Researcher: The surface this nanobody covers is a mostly helical face of a tetratricopeptide repeat protein from Acinetobacter.

Target sequence: MNLKEAKEIFEQAIEANRNDNIDKAIELFSQIGKTSNEMKEIYAKAQLNLGNLLSDLKRFSEAEQAYKNVLRADRVESYASAQFNLG

Starting nanobody: QVKLQESGGGLVQPGGSLRLSCASSVPLSIFDEIGWYRQAPGKQRELVAGIIRGSGNNYADSVKGRFTISRDDAKNTVFLQMNSLTTEDTAVYYCNAKTFSDGIIRKYWGQGTQVTVSS

Modelled complex:
């Protein structure tokens, strides 16, 4: 998966959330992997969104795992957001 | 640090009215969406009414014409006026707000307020 393909999946996940298709949004965000350094930022955003959606569904163990993935992928801005959400 | 606090719930007879309030710890202009959901025992949580930035107000079909959502930006408060209540409106009502900044979805929930419509 290249960056262009990841951006397309990311936008589809955002749209799925807007249409209240939360399970689909989770599935789509989960498809974005950290396969290269250029993918780090979009991967961190995808994992942060995944954590937020899972937390909203009270799937806290899965949410925690997603937030931990953010901490490894983006050490500055995403770390601050993930630490806040882990609470 | 966003906190949403509902109030105004209670017991009311069929045909009666209630006004729910949701106080926000931050200005309402921060939110892209804010509104009300409800959950009856054994049912899924459902949208009741919402205010969407740039699009206006939306309502569930089951409440159109009976419920009105409004906001007071000076008081950081959103309201749900509920008229012509029936037993089918009995539920816990939750205030909810959403932001979509920088590609990040954030959702905030209040603790809920019980509305019981019973004779």
């Amino acid at each position: 998966m290249n960056l262009k393909e990841a951006k397309e999946i990311f936008e589809q996940a955002i749209e799925a959330n807007r249409n209240d298709n939360i399970d689909k949004a989770i599935e789509l965000f989960s498809q974005i992997g950290k396969t290269s350094n250029e993918m780090k930022e979009i991967y961190a955003k995808a994992q942060l969104n995944l954590g937020n959606l899972l937390s909203d569904l009270k799937r806290f163990s899965e949410a925690e795992q997603a937030y931990k993935n953010v901490l490894r992928a983006d050490r500055v801005e995403s770390y601050a957001s993930a630490q806040f959400n882990l609470g | 640090q966003v906190k949403l606090q509902e109030s105004g719930g209670g017991l009311v007879q069929p045909g009666g009215s209630l006004r729910l309030s949701c106080a926000s710890s931050v200005p309402l202009s921060i939110f892209d969406e804010i509104g009300w959901y409800r959950q009856a025992p054994g049912k899924q949580r459902e949208l009741v009414a919402g205010i969407i930035r740039g699009s206006g107000n939306n309502y569930a079909d089951s409440v159109k014409g009976r419920f009105t959502i409004s906001r007071d930006d000076a008081k950081n408060t959103v309201f749900l006026q509920m008229n012509s209540l029936t037993t089918e409106d009995t539920a816990v009502y939750y205030c909810n707000a959403k932001t979509f900044s920088d590609g990040i979805i954030r959702k905030y929930w209040g603790q809920g307020t019980q509305v019981t419509v019973s004779s």

How do they meet?

Modeller: Mainly through the binder's CDR3 loop, which lies against target residues including I14, N17, K45, L48, N49 and N52. Numbering is sequential along each chain, not an antibody scheme. However plausible they seem, all the structures and binding effects here are computed, not measured.

Researcher: Each trial edits the reference, the best design so far. The first has I to R at position 104 and I to F at position 105. I104 rests on target K45 and L48, while I105 touches target I14, N17, F29 and N49. What happens?

Modeller: A large predicted loss, with no reliable binding pose. Arginine probably suits the neighbourhood of target K45 poorly, and phenylalanine may be too bulky, but their effects can't be separated.

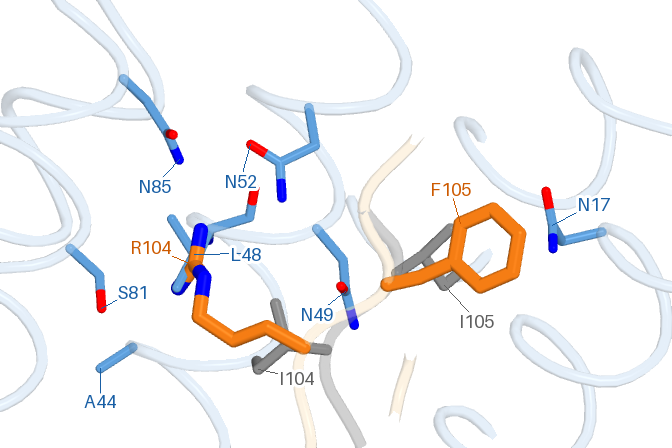
I to R at position 104 and I to F at position 105, overlaid on the earlier pose near target N17, L48 and N49, with old side chains gray, new ones orange and target residues blue. The close-ups each come from a single predicted structure, whose polar contacts are dashed; the description keeps to bonds found in a majority of the models.

Researcher: Next come D to N at position 102, whose backbone hydrogen-bonds to target K45, and I to V at position 105, whose backbone bonds to target N49 and N52.

Modeller: A predicted gain, so both edits enter the reference. The backbone bonds persist, and valine still touches target I14 and N17. Binder Y37 and K98 now reach target D20, though binder W109 loses its bond to target D56. The smaller side chain may let the nanobody settle differently, but neither edit is tested alone.

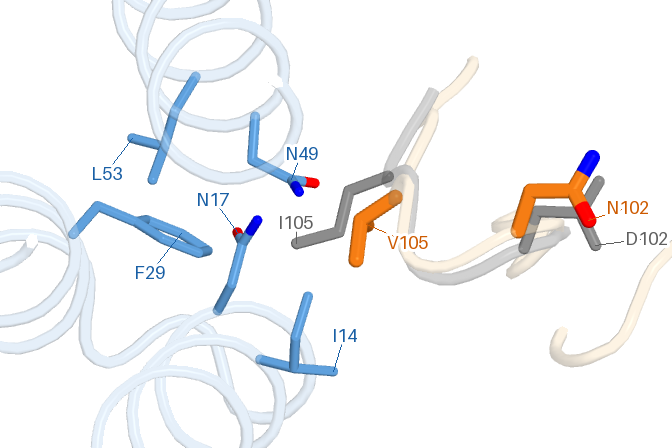
I to V at position 105 and D to N at position 102, with target I14, N17 and N49.

Researcher: What about I to T at position 104, against target K45 and L48, with V to Y at position 105, against target I14 and N17?

Modeller: The predicted loss is large, and the binder has no dependable placement. Threonine offers less nonpolar surface, and tyrosine, like phenylalanine, may crowd position 105.

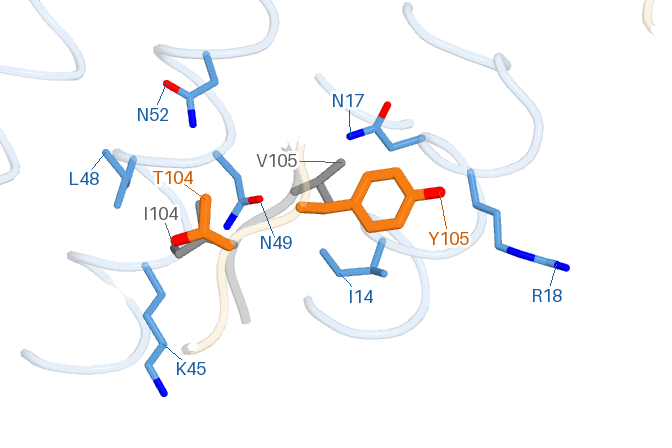
V to Y at position 105 and I to T at position 104, with target I14, N17 and L48.

Researcher: Now R to N at position 106 and K to R at position 107. R106 grazes target N52; K107 hydrogen-bonds to target N17 and forms a salt bridge with target D20.

Modeller: That gives a predicted loss. N106 bonds to target N52, R107 keeps the lysine's partners, and W109 regains target D56. These contacts don't explain the result.

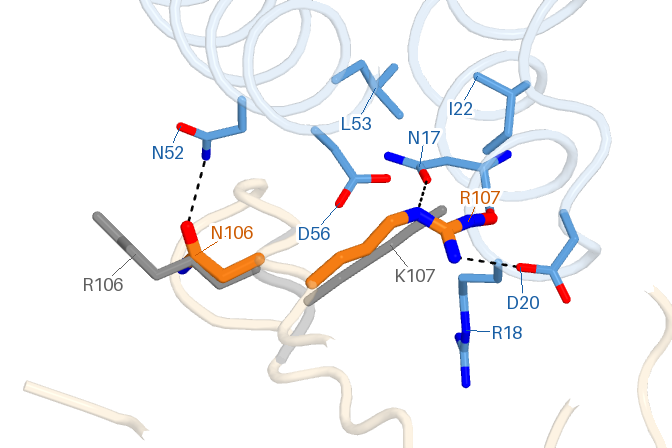
K to R at position 107 and R to N at position 106, with target N17, D20 and N52.

Researcher: And E to D at position 33, in CDR1, with I to V at position 104? E33 forms a salt bridge with target R18, and I104 touches target K45 and L48.

Modeller: Both are carried forward on a predicted gain. D33 keeps the bridge and also lies against target R18, while V104 retains only target L48. The shorter acid may hold the arginine more snugly, though the credit can't be assigned.

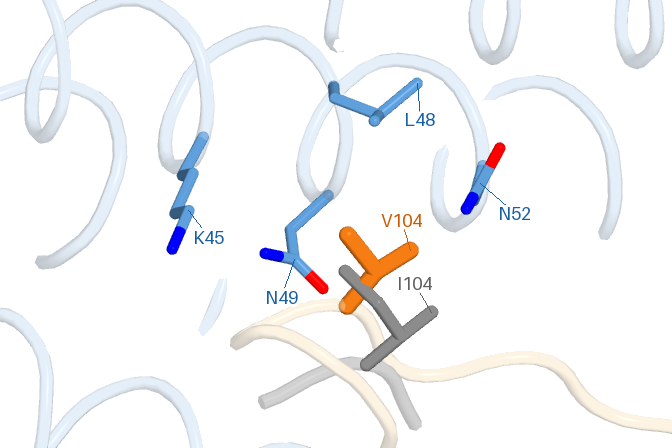
I to V at position 104, with target K45 and L48.

Researcher: Then F to W at position 100, which leans on target R18, and V to Q at position 104, which leans on target L48.

Modeller: No convincing complex emerges: a large predicted loss. Glutamine puts a polar group beside a leucine, and tryptophan may need more room than there is.

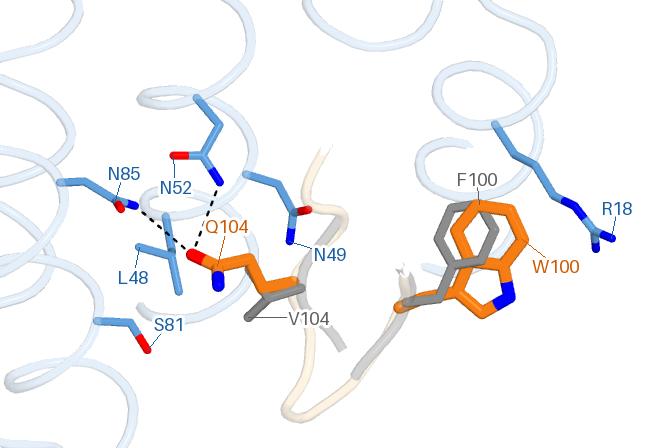
V to Q at position 104 and F to W at position 100, with target R18 and L48.

Researcher: Take I to W at position 52, in CDR2, and R to T at position 106. The old residues only brush target R18 and N52, respectively.

Modeller: The result is a predicted loss. W52 merely skims target R18 and N19, and T106 makes no lasting contact. The big ring seems to find nothing to bury itself against, but such faint contacts leave the cause unclear.

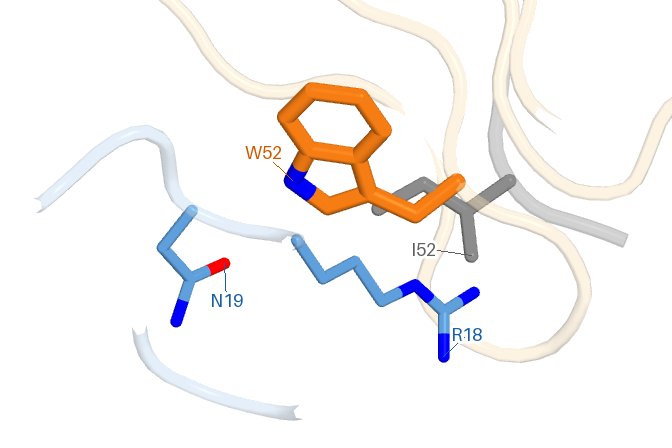
I to W at position 52, with target R18 and N19.

Researcher: How about F to N at position 100, on target R18, and V to I at position 104, on target L48?

Modeller: This pair brings a predicted gain and joins the reference. The restored I104 again touches both target K45 and L48. N100 only grazes target I14, and binder K98 loses its bridge to target D20. Fuller packing at 104 may help, and the ring at 100 appears dispensable.

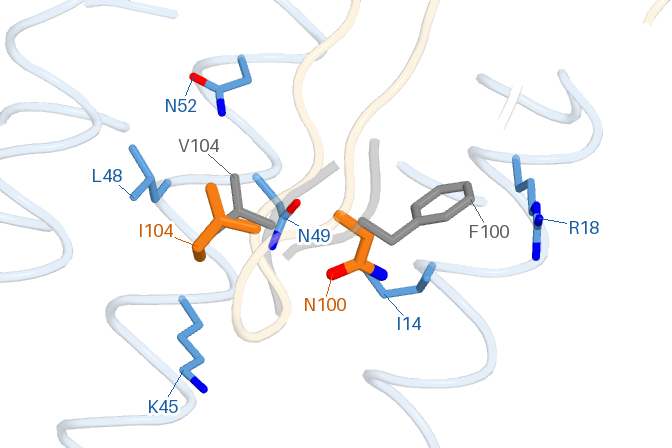
V to I at position 104 and F to N at position 100, with target R18, K45 and L48.

Researcher: Next, I to W at position 104, on target K45 and L48, and Y to P at position 108, which has no regular partner.

Modeller: A large predicted loss, with no trustworthy pose. Tryptophan may be too big there, or proline may distort the base of CDR3.

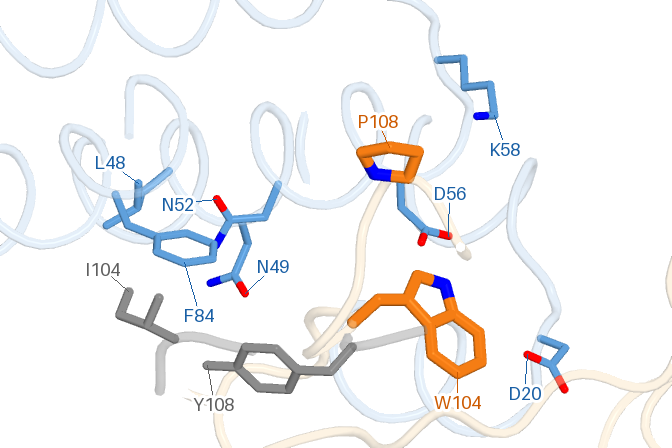
I to W at position 104 and Y to P at position 108, overlaid on the earlier pose near target L48, N52 and D56.

Researcher: What of D to Y at position 32 and R to H at position 106? D32 just reaches target R18, and R106 brushes target N52 and F84.

Modeller: The predicted loss is large, and the pose becomes uncertain. Such light contacts don't account for it, although removing an acid near target R18 could contribute.

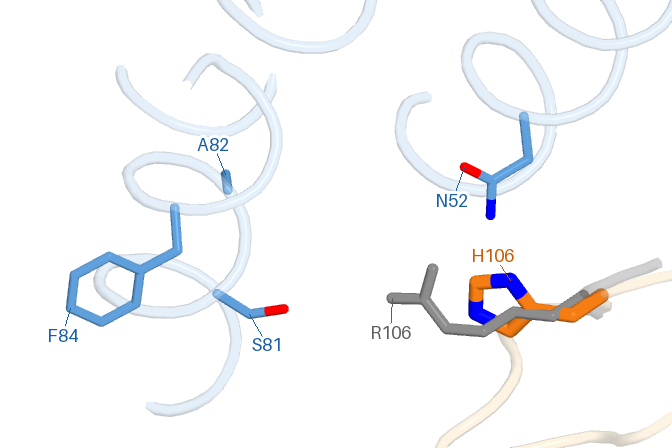
R to H at position 106, with target N52, S81 and F84.

Researcher: Now G to R at position 103, whose backbone bonds to target N49, and Y to W at position 108, which has no stable contact.

Modeller: It comes out as a predicted loss. Yet R103 keeps that bond, touches target F10 and bridges to target E11, and binder K98 recovers target D20. W108 finds no partner. Glycine may allow a bend that arginine strains, a cost the contacts wouldn't show.

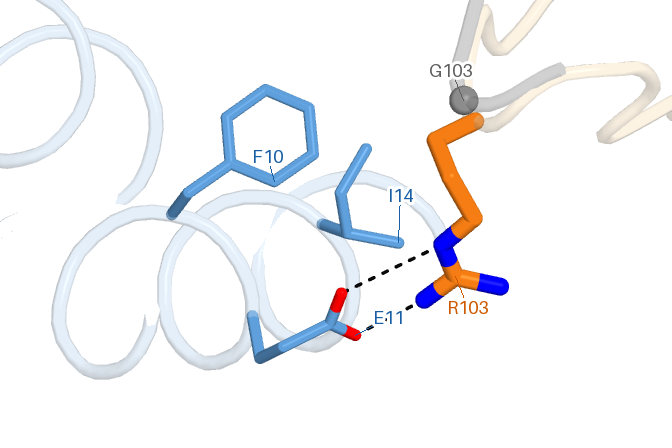
G to R at position 103, with target F10, E11 and I14.

Researcher: And K to P at position 98, which grazes target R18, with V to I at position 105, whose backbone bonds to target N49 and N52?

Modeller: Here there is a large predicted loss and no credible placement. The starting design accommodates isoleucine at 105, so proline is the likelier cause, perhaps disrupting the strand that leads into CDR3.

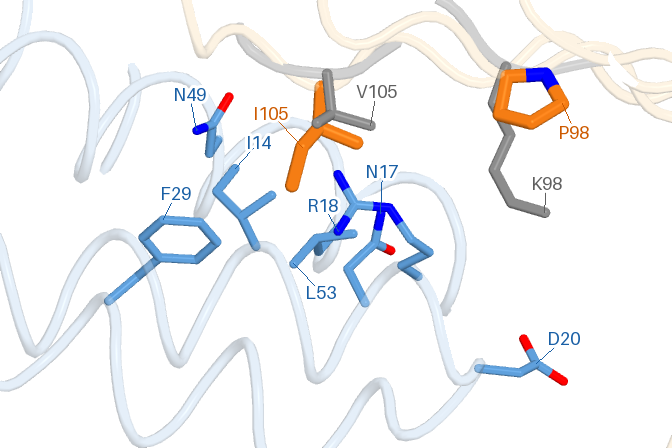
V to I at position 105 and K to P at position 98, with target N17, R18 and D20.

Researcher: Then I to L at position 52, lightly touching target R18, and I to N at position 104, on target K45 and L48.

Modeller: A predicted loss. L52 still only skims target R18. N104 keeps target L48 and bonds to target N52, but leaves target K45. The new hydrogen bond probably doesn't repay the lost nonpolar packing.

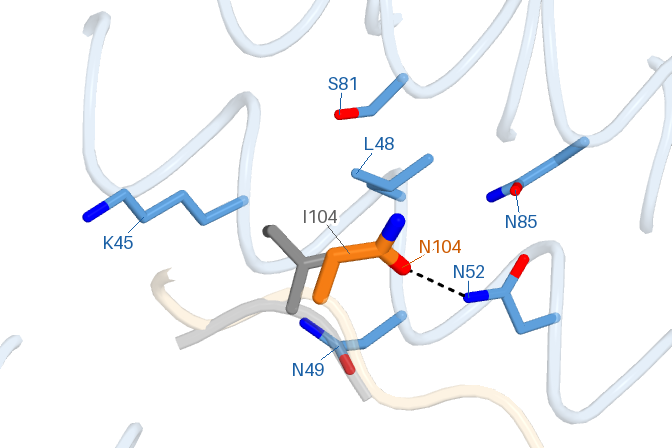
I to N at position 104, with target K45, L48 and N52.

Researcher: Consider S to R at position 55, in CDR2, and K to R at position 107. S55 has no consistent contact, and K107 now bonds only to target N17.

Modeller: The reference takes both, with a predicted gain. R55 bridges to target E15, despite the like charge of target R18 nearby. R107 bonds to target N17, bridges to target D20 and D56, and lies against target I22 and L53. Binder R53 and K98 engage target R18, and K98 regains target D20. Arginine's broad charged tip plausibly spans both acids, but the same edit was part of an earlier predicted loss, so its partner edit or the surrounding sequence likely matters.

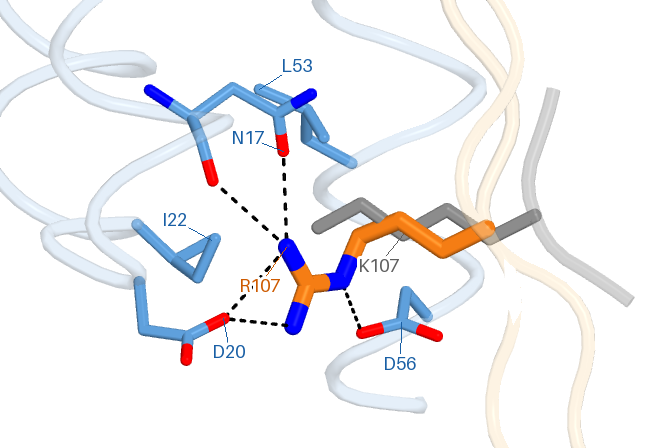
K to R at position 107, with target N17, D20 and D56.

Researcher: What about N to K at position 102, whose backbone bonds to target K45, and R to Q at position 106, which brushes target N52, S81 and N85?

Modeller: The prediction is essentially unchanged, and the reference stays. K102 keeps the backbone bond, and Q106 bonds to and rests on target N52. A bond made through the backbone probably explains why position 102 accepts varied side chains.

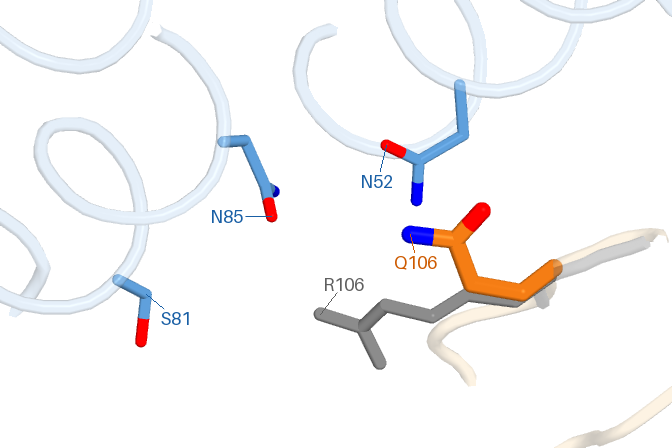
R to Q at position 106, with target N52, S81 and N85.

Researcher: Now D to Q at position 32, barely reaching target R18, and R to T at position 107, engaged with target N17, D20, I22, L53 and D56.

Modeller: A predicted loss follows. Q32 bonds to target R18, but T107 only grazes target D56, and binder W109 loses its bond there. Short, uncharged threonine presumably cannot replace the arginine's network.

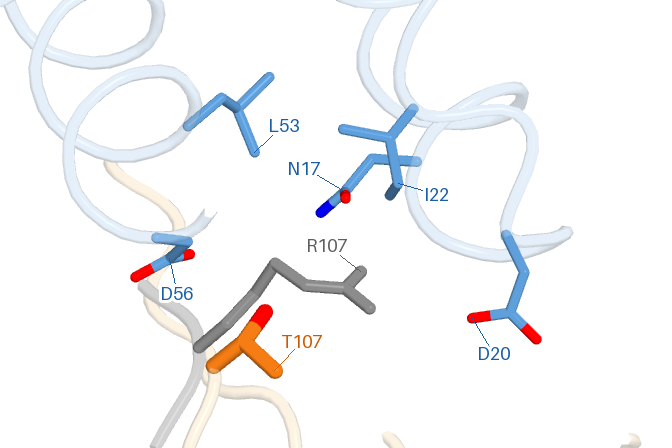
R to T at position 107, with target N17, D20 and D56.

Researcher: Which design is best overall?

Modeller: The reference from trial 14, a large predicted gain over the start, with a confidently modelled interface. It carries D33, R55, N100, N102, V105 and R107.

Final nanobody: QVKLQESGGGLVQPGGSLRLSCASSVPLSIFDDIGWYRQAPGKQRELVAGIIRGRGNNYADSVKGRFTISRDDAKNTVFLQMNSLTTEDTAVYYCNAKTNSNGIVRRYWGQGTQVTVSS

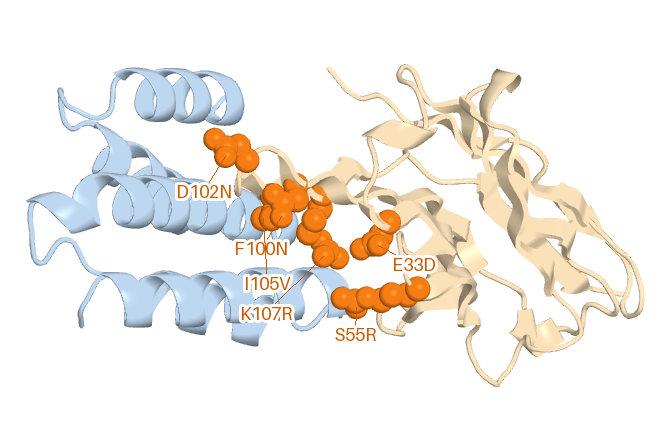
The whole final complex, with the target pale blue, the binder pale orange and side chains that differ from the start as orange spheres.

Researcher: So what does this target want from a binder?

Modeller: The predictions favor a CDR3 whose backbone, at positions 102, 103 and 105, hydrogen-bonds to target K45, N49 and N52. They favor glycine at 103, a branched nonpolar residue at 104, such as isoleucine against target K45 and L48, and compact valine at 105.

Around that core, they favor complementary charges: binder R107 between target D20 and D56, K98 beside target D20, D33 against target R18 and R55 against target E15. Binder Y37 and W109 add hydrogen bonds to target D20 and D56.

They disfavor polar or bulky residues at 104, aromatic rings at 105, a short side chain at 107 and prolines at the ends of CDR3. Every trial pairs two edits, so these preferences are inferences, and extra contacts alone do not guarantee a predicted gain.